Biochemist: The target is a WYL domain-containing protein from Sphingopyxis: MNIIELAVEALDRAIPLCILYEGKPKTIEVHAVGLSVKDNAPVIRGFQIDGEASRPLPCWALLRVDKIEEAGFGTPTSDAPRPGYVQGDKQMSKIIREIVL
The starting binder is an antibody Fv: VH: EVQLQQSGAELVKPGASVKISCKASGYTFTDYWMNWVKQSRGKSLEWIGYIDPEDGDTNYNQRFKGKATLTVDKSSSTAYIQLNSLTSEDSAVYYCARKKRRRSEGMDYWGQGTSVTVSS VL: DIVMTQTTSSLSASLGDRVTISCRASQDIVRVLNWYQQKPDGTVKLLLYYASRLASGVPSRFSGSGSGTDYSLTISNLEPEDIATYYCQQDFTLSTTFGGGTKLEIK

In silico complex, binder last:
Amino acid sequence: MNIIELAVEALDRAIPLCILYEGKPKTIEVHAVGLSVKDNAPVIRGFQIDGEASRPLPCWALLRVDKIEEAGFGTPTSDAPRPGYVQGDKQMSKIIREIVL
Amino acid sequence: EVQLQQSGAELVKPGASVKISCKASGYTFTDYWMNWVKQSRGKSLEWIGYIDPEDGDTNYNQRFKGKATLTVDKSSSTAYIQLNSLTSEDSAVYYCARKKRRRSEGMDYWGQGTSVTVSS
Amino acid sequence: DIVMTQTTSSLSASLGDRVTISCRASQDIVRVLNWYQQKPDGTVKLLLYYASRLASGVPSRFSGSGSGTDYSLTISNLEPEDIATYYCQQDFTLSTTFGGGTKLEIK
Repeated sequence: MNIIELAVEALDRAIPLCILYEGKPKTIEVHAVGLSVKDNAPVIRGFQIDGEASRPLPCWALLRVDKIEEAGFGTPTSDAPRPGYVQGDKQMSKIIREIVL
Repeated sequence: EVQLQQSGAELVKPGASVKISCKASGYTFTDYWMNWVKQSRGKSLEWIGYIDPEDGDTNYNQRFKGKATLTVDKSSSTAYIQLNSLTSEDSAVYYCARKKRRRSEGMDYWGQGTSVTVSS
Repeated sequence: DIVMTQTTSSLSASLGDRVTISCRASQDIVRVLNWYQQKPDGTVKLLLYYASRLASGVPSRFSGSGSGTDYSLTISNLEPEDIATYYCQQDFTLSTTFGGGTKLEIK
């Protein structure tokens, strides 16, 4: 299953996505999947709840799919949607799927 | 109710230009991109481009750059396509179709289509 | 550009039948695929998006499936109003493309 499809499934089923991103483990709650305004490459808007991050957890991140080395489903319950998610993510030129508030 | 009402059929000579209108009603015009789609007789649908009515920003299929120009009039909730330098290959039905801004959820409402015939 | 192929250009079926229309993409489109119905009078309606999700007001006898490059539309319990041409569309890239269409006739 493609990483984009896993992310959409995680979003729709409300389960966390566990990824290896640039060699760093992350557990994220997917809120949107789309294409970046910068170069139209696939990106994921996630709320990171566990793992390694450059900022204190929990935090929002826009993650590039081409930097995800591995992905799998986490524990069976996500608490998405999280406060602070802005519908219609302006950093995406095209939104494939977005969480329903 | 959402409606997209297109202007009537056009019969034009080669080398001419034509401008087709698409008047929107029943929704907030600036919340949706307006797409244009070409269908030649007996052939598939071909995407021409879209325009964002909020700011007039456009995105064109490479094959239609220079052929088509998309515009909007926000005050009348009307989108337009102008086709230039017409040839027989431009004879087709042209549809407008709305799509939620920046979404991949498809074109949920379509105009009735406008037939353009370029006489030889 | 991503080429969308519907190898069956037309098919004929009886009322009440179950039919399946196929669509193939030239590369992985990650289920970002829509289906449209074009009636003989030219009227176009969105049926499905994201391969399997029903658009508003579409009867549940329409369903979609597939992933990667291979997708299908299934119509169960065929009704007279289903006389139409069915188009798939990939919407994964900014330059969206349509399949060639499959014309459905009812005997």
Where do they meet?

Structural biologist: At a site combining N2 and the helical I4, E5 and V8, the loop around G88 to M92, and the strand from S93 to E98, with L35 and N40 alongside. H: and L: mark the antibody's heavy and light chains, each numbered sequentially; unprefixed residues are the target's. The structures and binding effects here are all computed, not measured. Each variant is compared with the template, the best design so far.

Biochemist: What happens with H:R103G and L:V32N?

Structural biologist: The variant is predicted to bind far worse. In the template, H:R103 of CDR-H3 lies against I95 and forms a salt bridge with E98, while L:V32 of CDR-L1 touches I96. The variant cannot be placed reliably. Losing a side chain or putting an amide beside an isoleucine could each be costly.

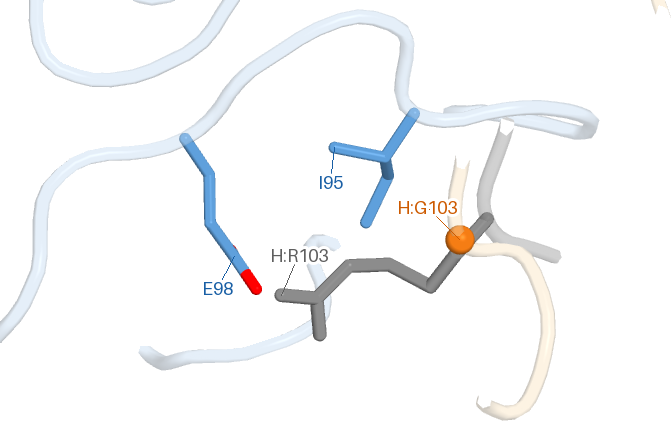
H:R103G near I95 and E98, with the old side chain gray, the new one orange and target residues blue. The close-ups each come from a single predicted structure, whose polar contacts are dashed; the text goes by what most predictions agree on, which may be fewer bonds.

Biochemist: And L:D28E alone?

Structural biologist: It scores far below the template. L:D28, in CDR-L1, hydrogen-bonds to N2 and sits near the like-charged E5. Glutamate keeps the charge but reaches farther, which may spoil that geometry, though the variant's pose is too uncertain to tell.

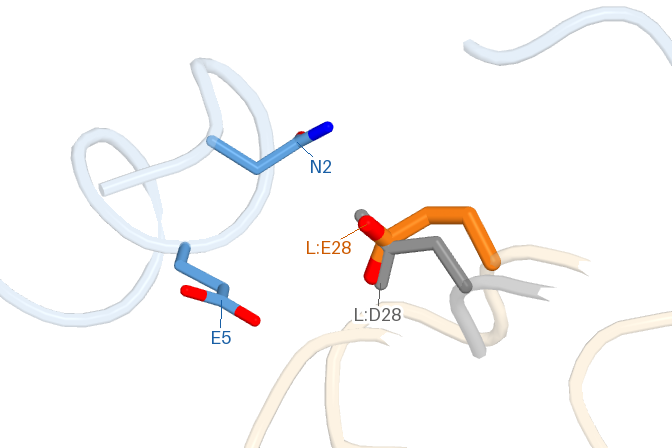
L:D28E with N2 and E5.

Biochemist: What about L:Y50F, in CDR-L2?

Structural biologist: The predicted effect is negative. L:Y50 rests against V8, and phenylalanine lacks only its hydroxyl. No dependable pose emerges, and the V8 contact doesn't explain why that group should matter.

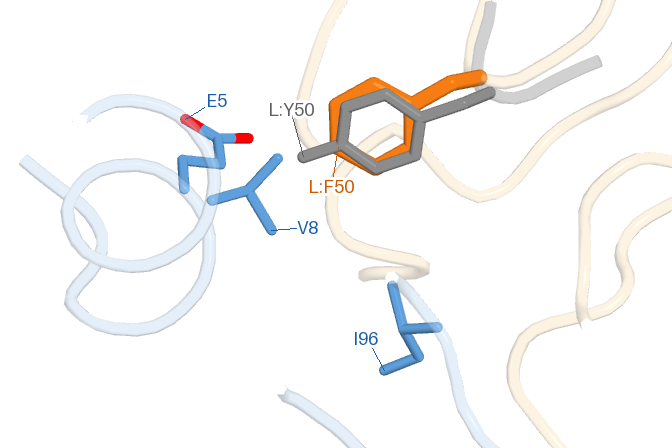
L:Y50F beside E5, V8 and I96.

Biochemist: How does L:Y50L fare?

Structural biologist: It is predicted to bind worse, also without a trustworthy pose. Leucine could in principle suit V8, so hydrophobicity alone seems not to replace tyrosine.

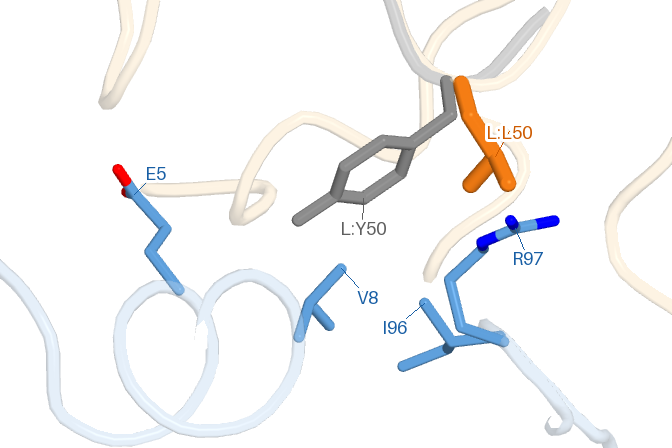
L:Y50L, laid onto the template's pose, with E5, V8, I96 and R97.

Biochemist: And L:Y50I with L:R53H?

Structural biologist: Together they are expected to reduce affinity greatly. Besides the ring at V8, they remove L:R53, a CDR-L2 residue that pairs with D12 and leans against the like-charged R97. The new arrangement is uncertain, and the two effects can't be separated.

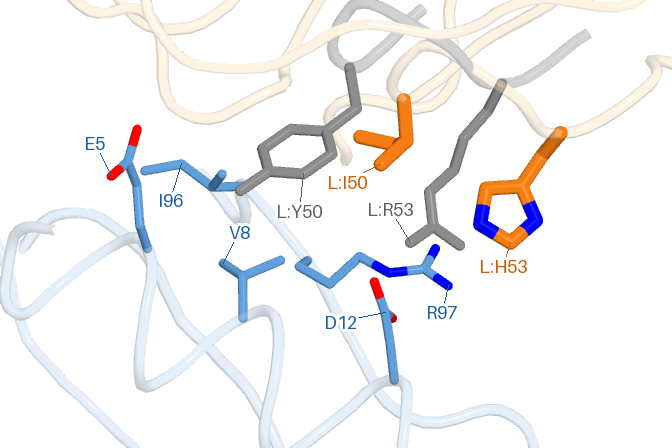
L:R53H and L:Y50I near V8, D12 and R97.

Biochemist: What do H:R103K, L:R31N and L:Y50F do together?

Structural biologist: They score far below the template, with no reliable placement. Lysine might reach E98 differently, and asparagine shortens the CDR-L1 side chain lying against E5. L:Y50F is unfavorable by itself, but the others' shares are unknown.

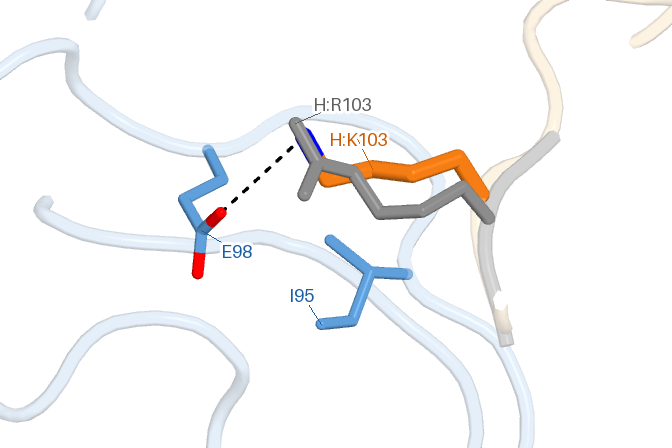
H:R103K with I95 and E98.

Biochemist: What about H:R102Q, in CDR-H3?

Structural biologist: It is predicted to bind far better and becomes the template. Arginine hydrogen-bonds to the backbone of G88, D89 and M92, touches S93, and pairs its own backbone with that of I95. Glutamine gives up G88, keeps the rest, and adds packing against K94 and I95. A slimmer hydrogen-bond donor may fit this loop more comfortably.

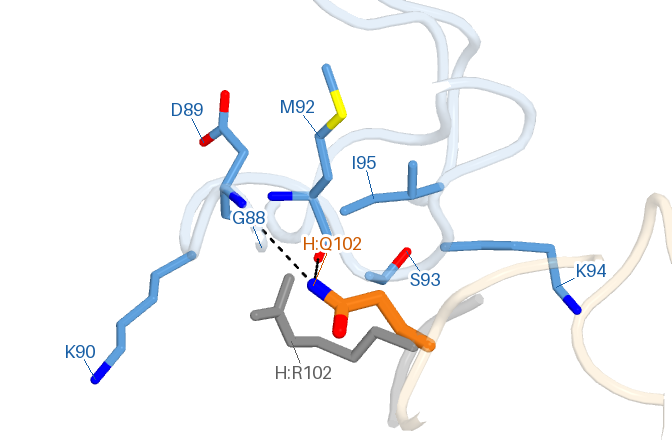
H:R102Q with G88, D89 and M92 through I95.

Biochemist: And H:R103Q with L:T96L?

Structural biologist: The pair is predicted to be advantageous, and both are carried forward. H:Q103 trades the E98 salt bridge for a hydrogen bond and lies against I95. In CDR-L3, L:L96 grazes K94, where threonine had no consistent target contact, while L:L94 loses N40. Either substitution could drive the gain, but a charge at H:103 appears dispensable.

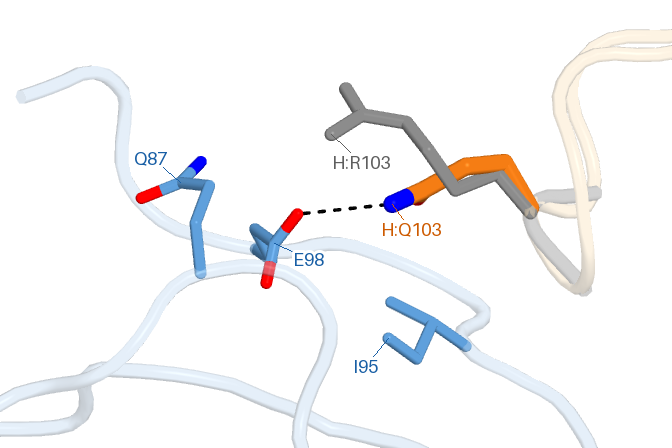
H:R103Q with Q87, I95 and E98.

Biochemist: How about H:K99Q, H:Q102K and L:R53T?

Structural biologist: This variant scores above the template and replaces it. In CDR-H3, H:Q99 just brushes K94, removing a positive charge beside that lysine. H:K102 regains the G88 backbone bond, keeps those to D89 and M92, and loses packing against K94. L:T53 makes no lasting contact, giving up both the D12 salt bridge and the like-charge encounter with R97, and L:L94 leaves S93. Less repulsion near K94 and R97 is a plausible reason, though no substitution is isolated.

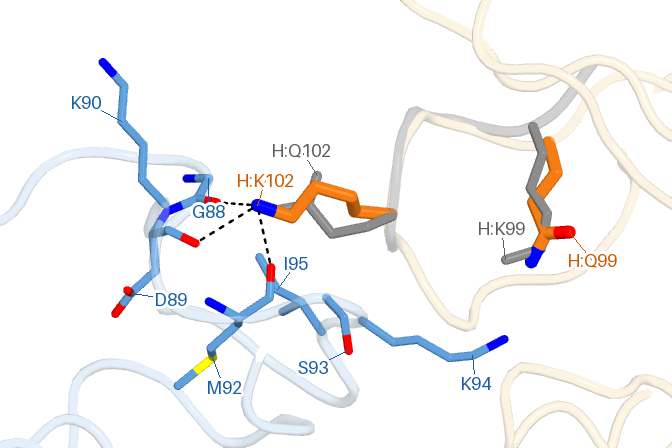
H:Q102K and H:K99Q with G88, D89, M92, K94 and I95.

Biochemist: What does L:Y50R do?

Structural biologist: It is expected to reduce affinity. Tyrosine now touches both V8 and R97. Arginine loses V8 and sets a positive charge against R97. Given the other replacements, tyrosine's combination of ring and hydroxyl seems to suit this spot.

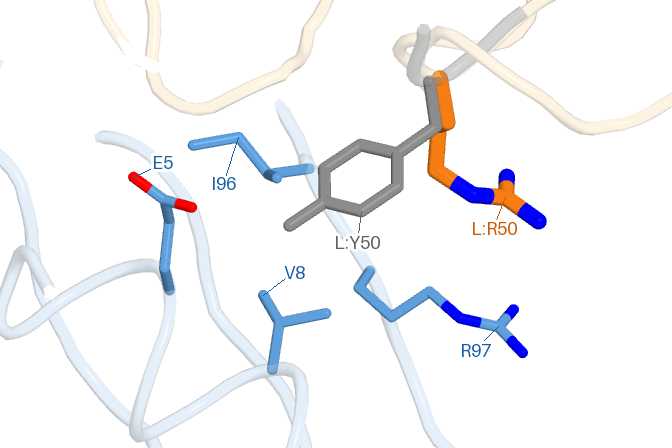
L:Y50R with E5, V8, I96 and R97.

Biochemist: And H:Q99R, L:V32I and L:F92L?

Structural biologist: The predicted effect is strongly negative. H:R99 restores a like charge near K94. L:I32 still meets I96, but in CDR-L3, L:L92 only skims L35, K94 and I96, whereas phenylalanine sits against I4 and I96. H:K102 also loses S93, and L:R31 loses E5. Repulsion and looser packing may both contribute.

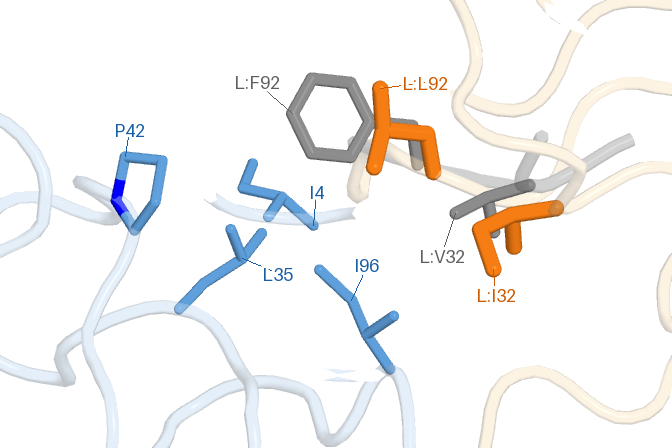
L:F92L and L:V32I with I4, L35, P42 and I96.

Biochemist: What about H:S104D, in CDR-H3?

Structural biologist: It is predicted to bind far worse. Serine hydrogen-bonds to the I95 backbone through both its main chain and its hydroxyl. Aspartate keeps only the main-chain bond, while gaining a salt bridge with K94 and packing against I95 and I96. L:L94 regains N40, but L:T93 loses its backbone bond to K94 and H:K102 loses S93. I infer that the salt bridge can't make up for losing a small hydroxyl side chain.

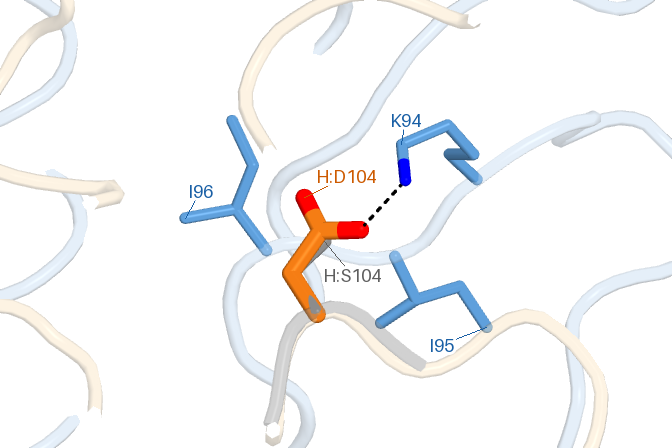
H:S104D with K94, I95 and I96.

Biochemist: How do L:V30G, L:R31L and L:L94I fare?

Structural biologist: They score far below the template. In CDR-L1, valine's packing against N2 and I4 dwindles to glancing contact with glycine. L:L31 still touches E5, but without a complementary charge. L:I94 keeps K94 and adds L35 and N40. The CDR-L1 changes look the likelier cause, though none is tested alone.

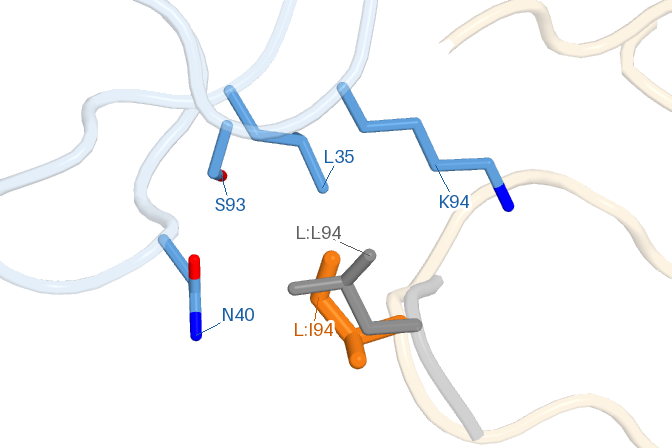
L:L94I with L35, N40, S93 and K94.

Biochemist: And H:W33Y, H:K102Q and L:D91Q?

Structural biologist: That combination is predicted to be very damaging. CDR-H1 loses the tryptophan's faint contact with S93. H:Q102 keeps the D89 and M92 bonds but not the one to G88. In CDR-L3, L:Q91 retains the backbone bond to K94 but loses the salt bridge. L:L94 also leaves K94, although L:Y50, L:T53 and L:F92 gain contacts along the strand. Since glutamine served well at H:102 earlier, I suspect the lost salt bridge, without proof.

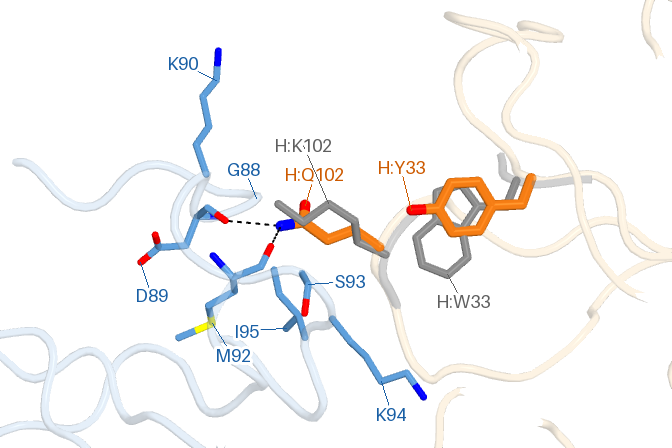
H:K102Q and H:W33Y with G88, D89, M92, S93 and I95.

Biochemist: What happens with H:D57N, H:Q103E and L:V32A?

Structural biologist: The variant is predicted to bind worse. H:57, in CDR-H2, has no stable target contact either way. H:E103 stays against I95 but faces E98 with a like charge instead of a hydrogen bond, and L:A32 hardly reaches I96. H:S104 picks up I96, L:V30 shifts from N2 to E5, and L:R31 and L:Y50 lose E5 and V8, respectively. Repulsion and thinner packing are both candidates.

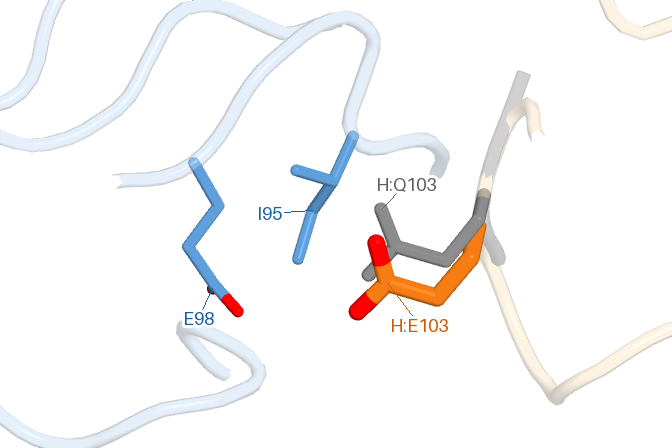
H:Q103E with I95 and E98.

Biochemist: What about L:F92I alone?

Structural biologist: The predicted effect is negative. Like leucine, isoleucine gives up I4 and only brushes L35, K94 and I96. L:V32 loses I96, L:R31 loses E5, and L:V30 moves from N2 to E5. The broad ring probably spans I4 and I96 in a way these branched side chains can't.

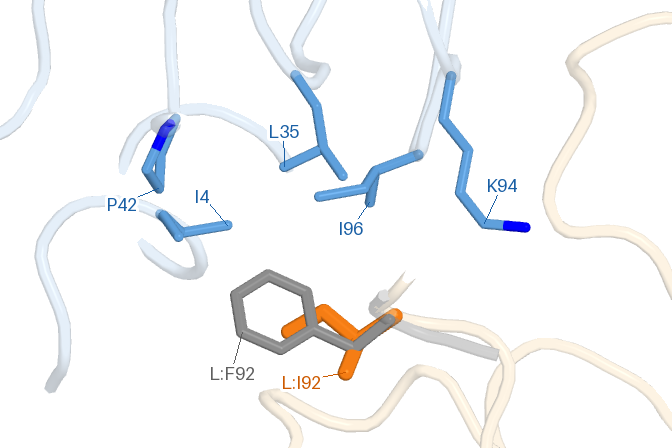
L:F92I with I4, L35, P42, K94 and I96.

Biochemist: And L:D28E, L:Y50F and L:D91G?

Structural biologist: They score far below the template, and the antibody adopts a different pose. Instead of meeting N2, V8, R97 and K94, these positions lie elsewhere: L:E28 against C18 and G72, L:F50 against L20, and L:G91 just reaching P25. The first two were each unfavorable on the starting design, so removing the K94 salt bridge can't take all the blame.

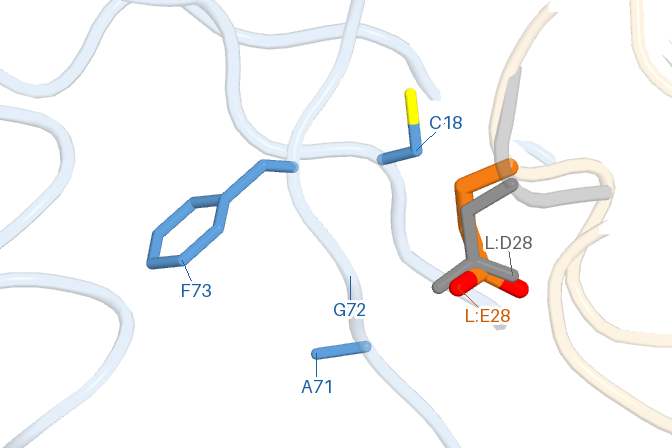
L:D28E with C18, A71, G72 and F73, the old binder laid onto the new pose.

Biochemist: What does H:S104L do?

Structural biologist: It is expected to reduce affinity sharply. Leucine keeps the main-chain bond to I95 and nestles against K94, I95 and I96, but lacks serine's hydroxyl. L:Y50 gains I96, while L:D28 loses its bond to N2, L:D91 its backbone bond to K94, and L:F92 its contact with I96. As with aspartate, a larger side chain seems to disturb the light chain's fit.

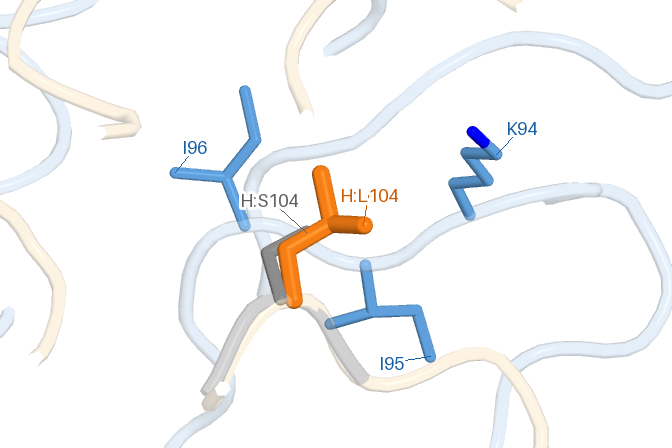
H:S104L with K94, I95 and I96.

Biochemist: Which design comes out best overall?

Structural biologist: The one carrying H:K99Q, H:R102K, H:R103Q, L:R53T and L:T96L. It is predicted to bind far better than the start, with a confidently modelled interface.
Its sequence is: VH: EVQLQQSGAELVKPGASVKISCKASGYTFTDYWMNWVKQSRGKSLEWIGYIDPEDGDTNYNQRFKGKATLTVDKSSSTAYIQLNSLTSEDSAVYYCARQKRKQSEGMDYWGQGTSVTVSS VL: DIVMTQTTSSLSASLGDRVTISCRASQDIVRVLNWYQQKPDGTVKLLLYYASTLASGVPSRFSGSGSGTDYSLTISNLEPEDIATYYCQQDFTLSLTFGGGTKLEIK

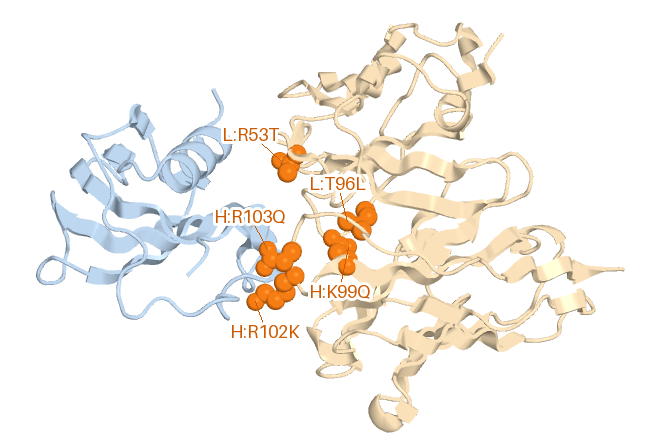
The final complex, with the target pale blue, the binder pale orange and side chains that differ from the start as orange spheres.

Biochemist: So what does this target want from a binder?

Structural biologist: The predictions favor CDR-H3 bonded to the backbone of I95 and the preceding loop. That means a slender donor, lysine or glutamine, at H:102, and a small serine at H:104, with glutamine at H:103 reaching E98. On the light chain they favor phenylalanine at L:92 across I4 and I96, tyrosine at L:50 against V8 and R97, and aspartate at L:28 beside N2. Evidence from combined substitutions also supports aspartate at L:91 for K94, valines at L:30 and L:32, and neutral residues at H:99 and L:53.

They disfavor enlarging H:104, lengthening L:28 and replacing either aromatic residue, and, less certainly, positive charge beside K94 or R97 and negative charge facing E98. An added salt bridge or extra packing is not enough when the neighboring contacts give way.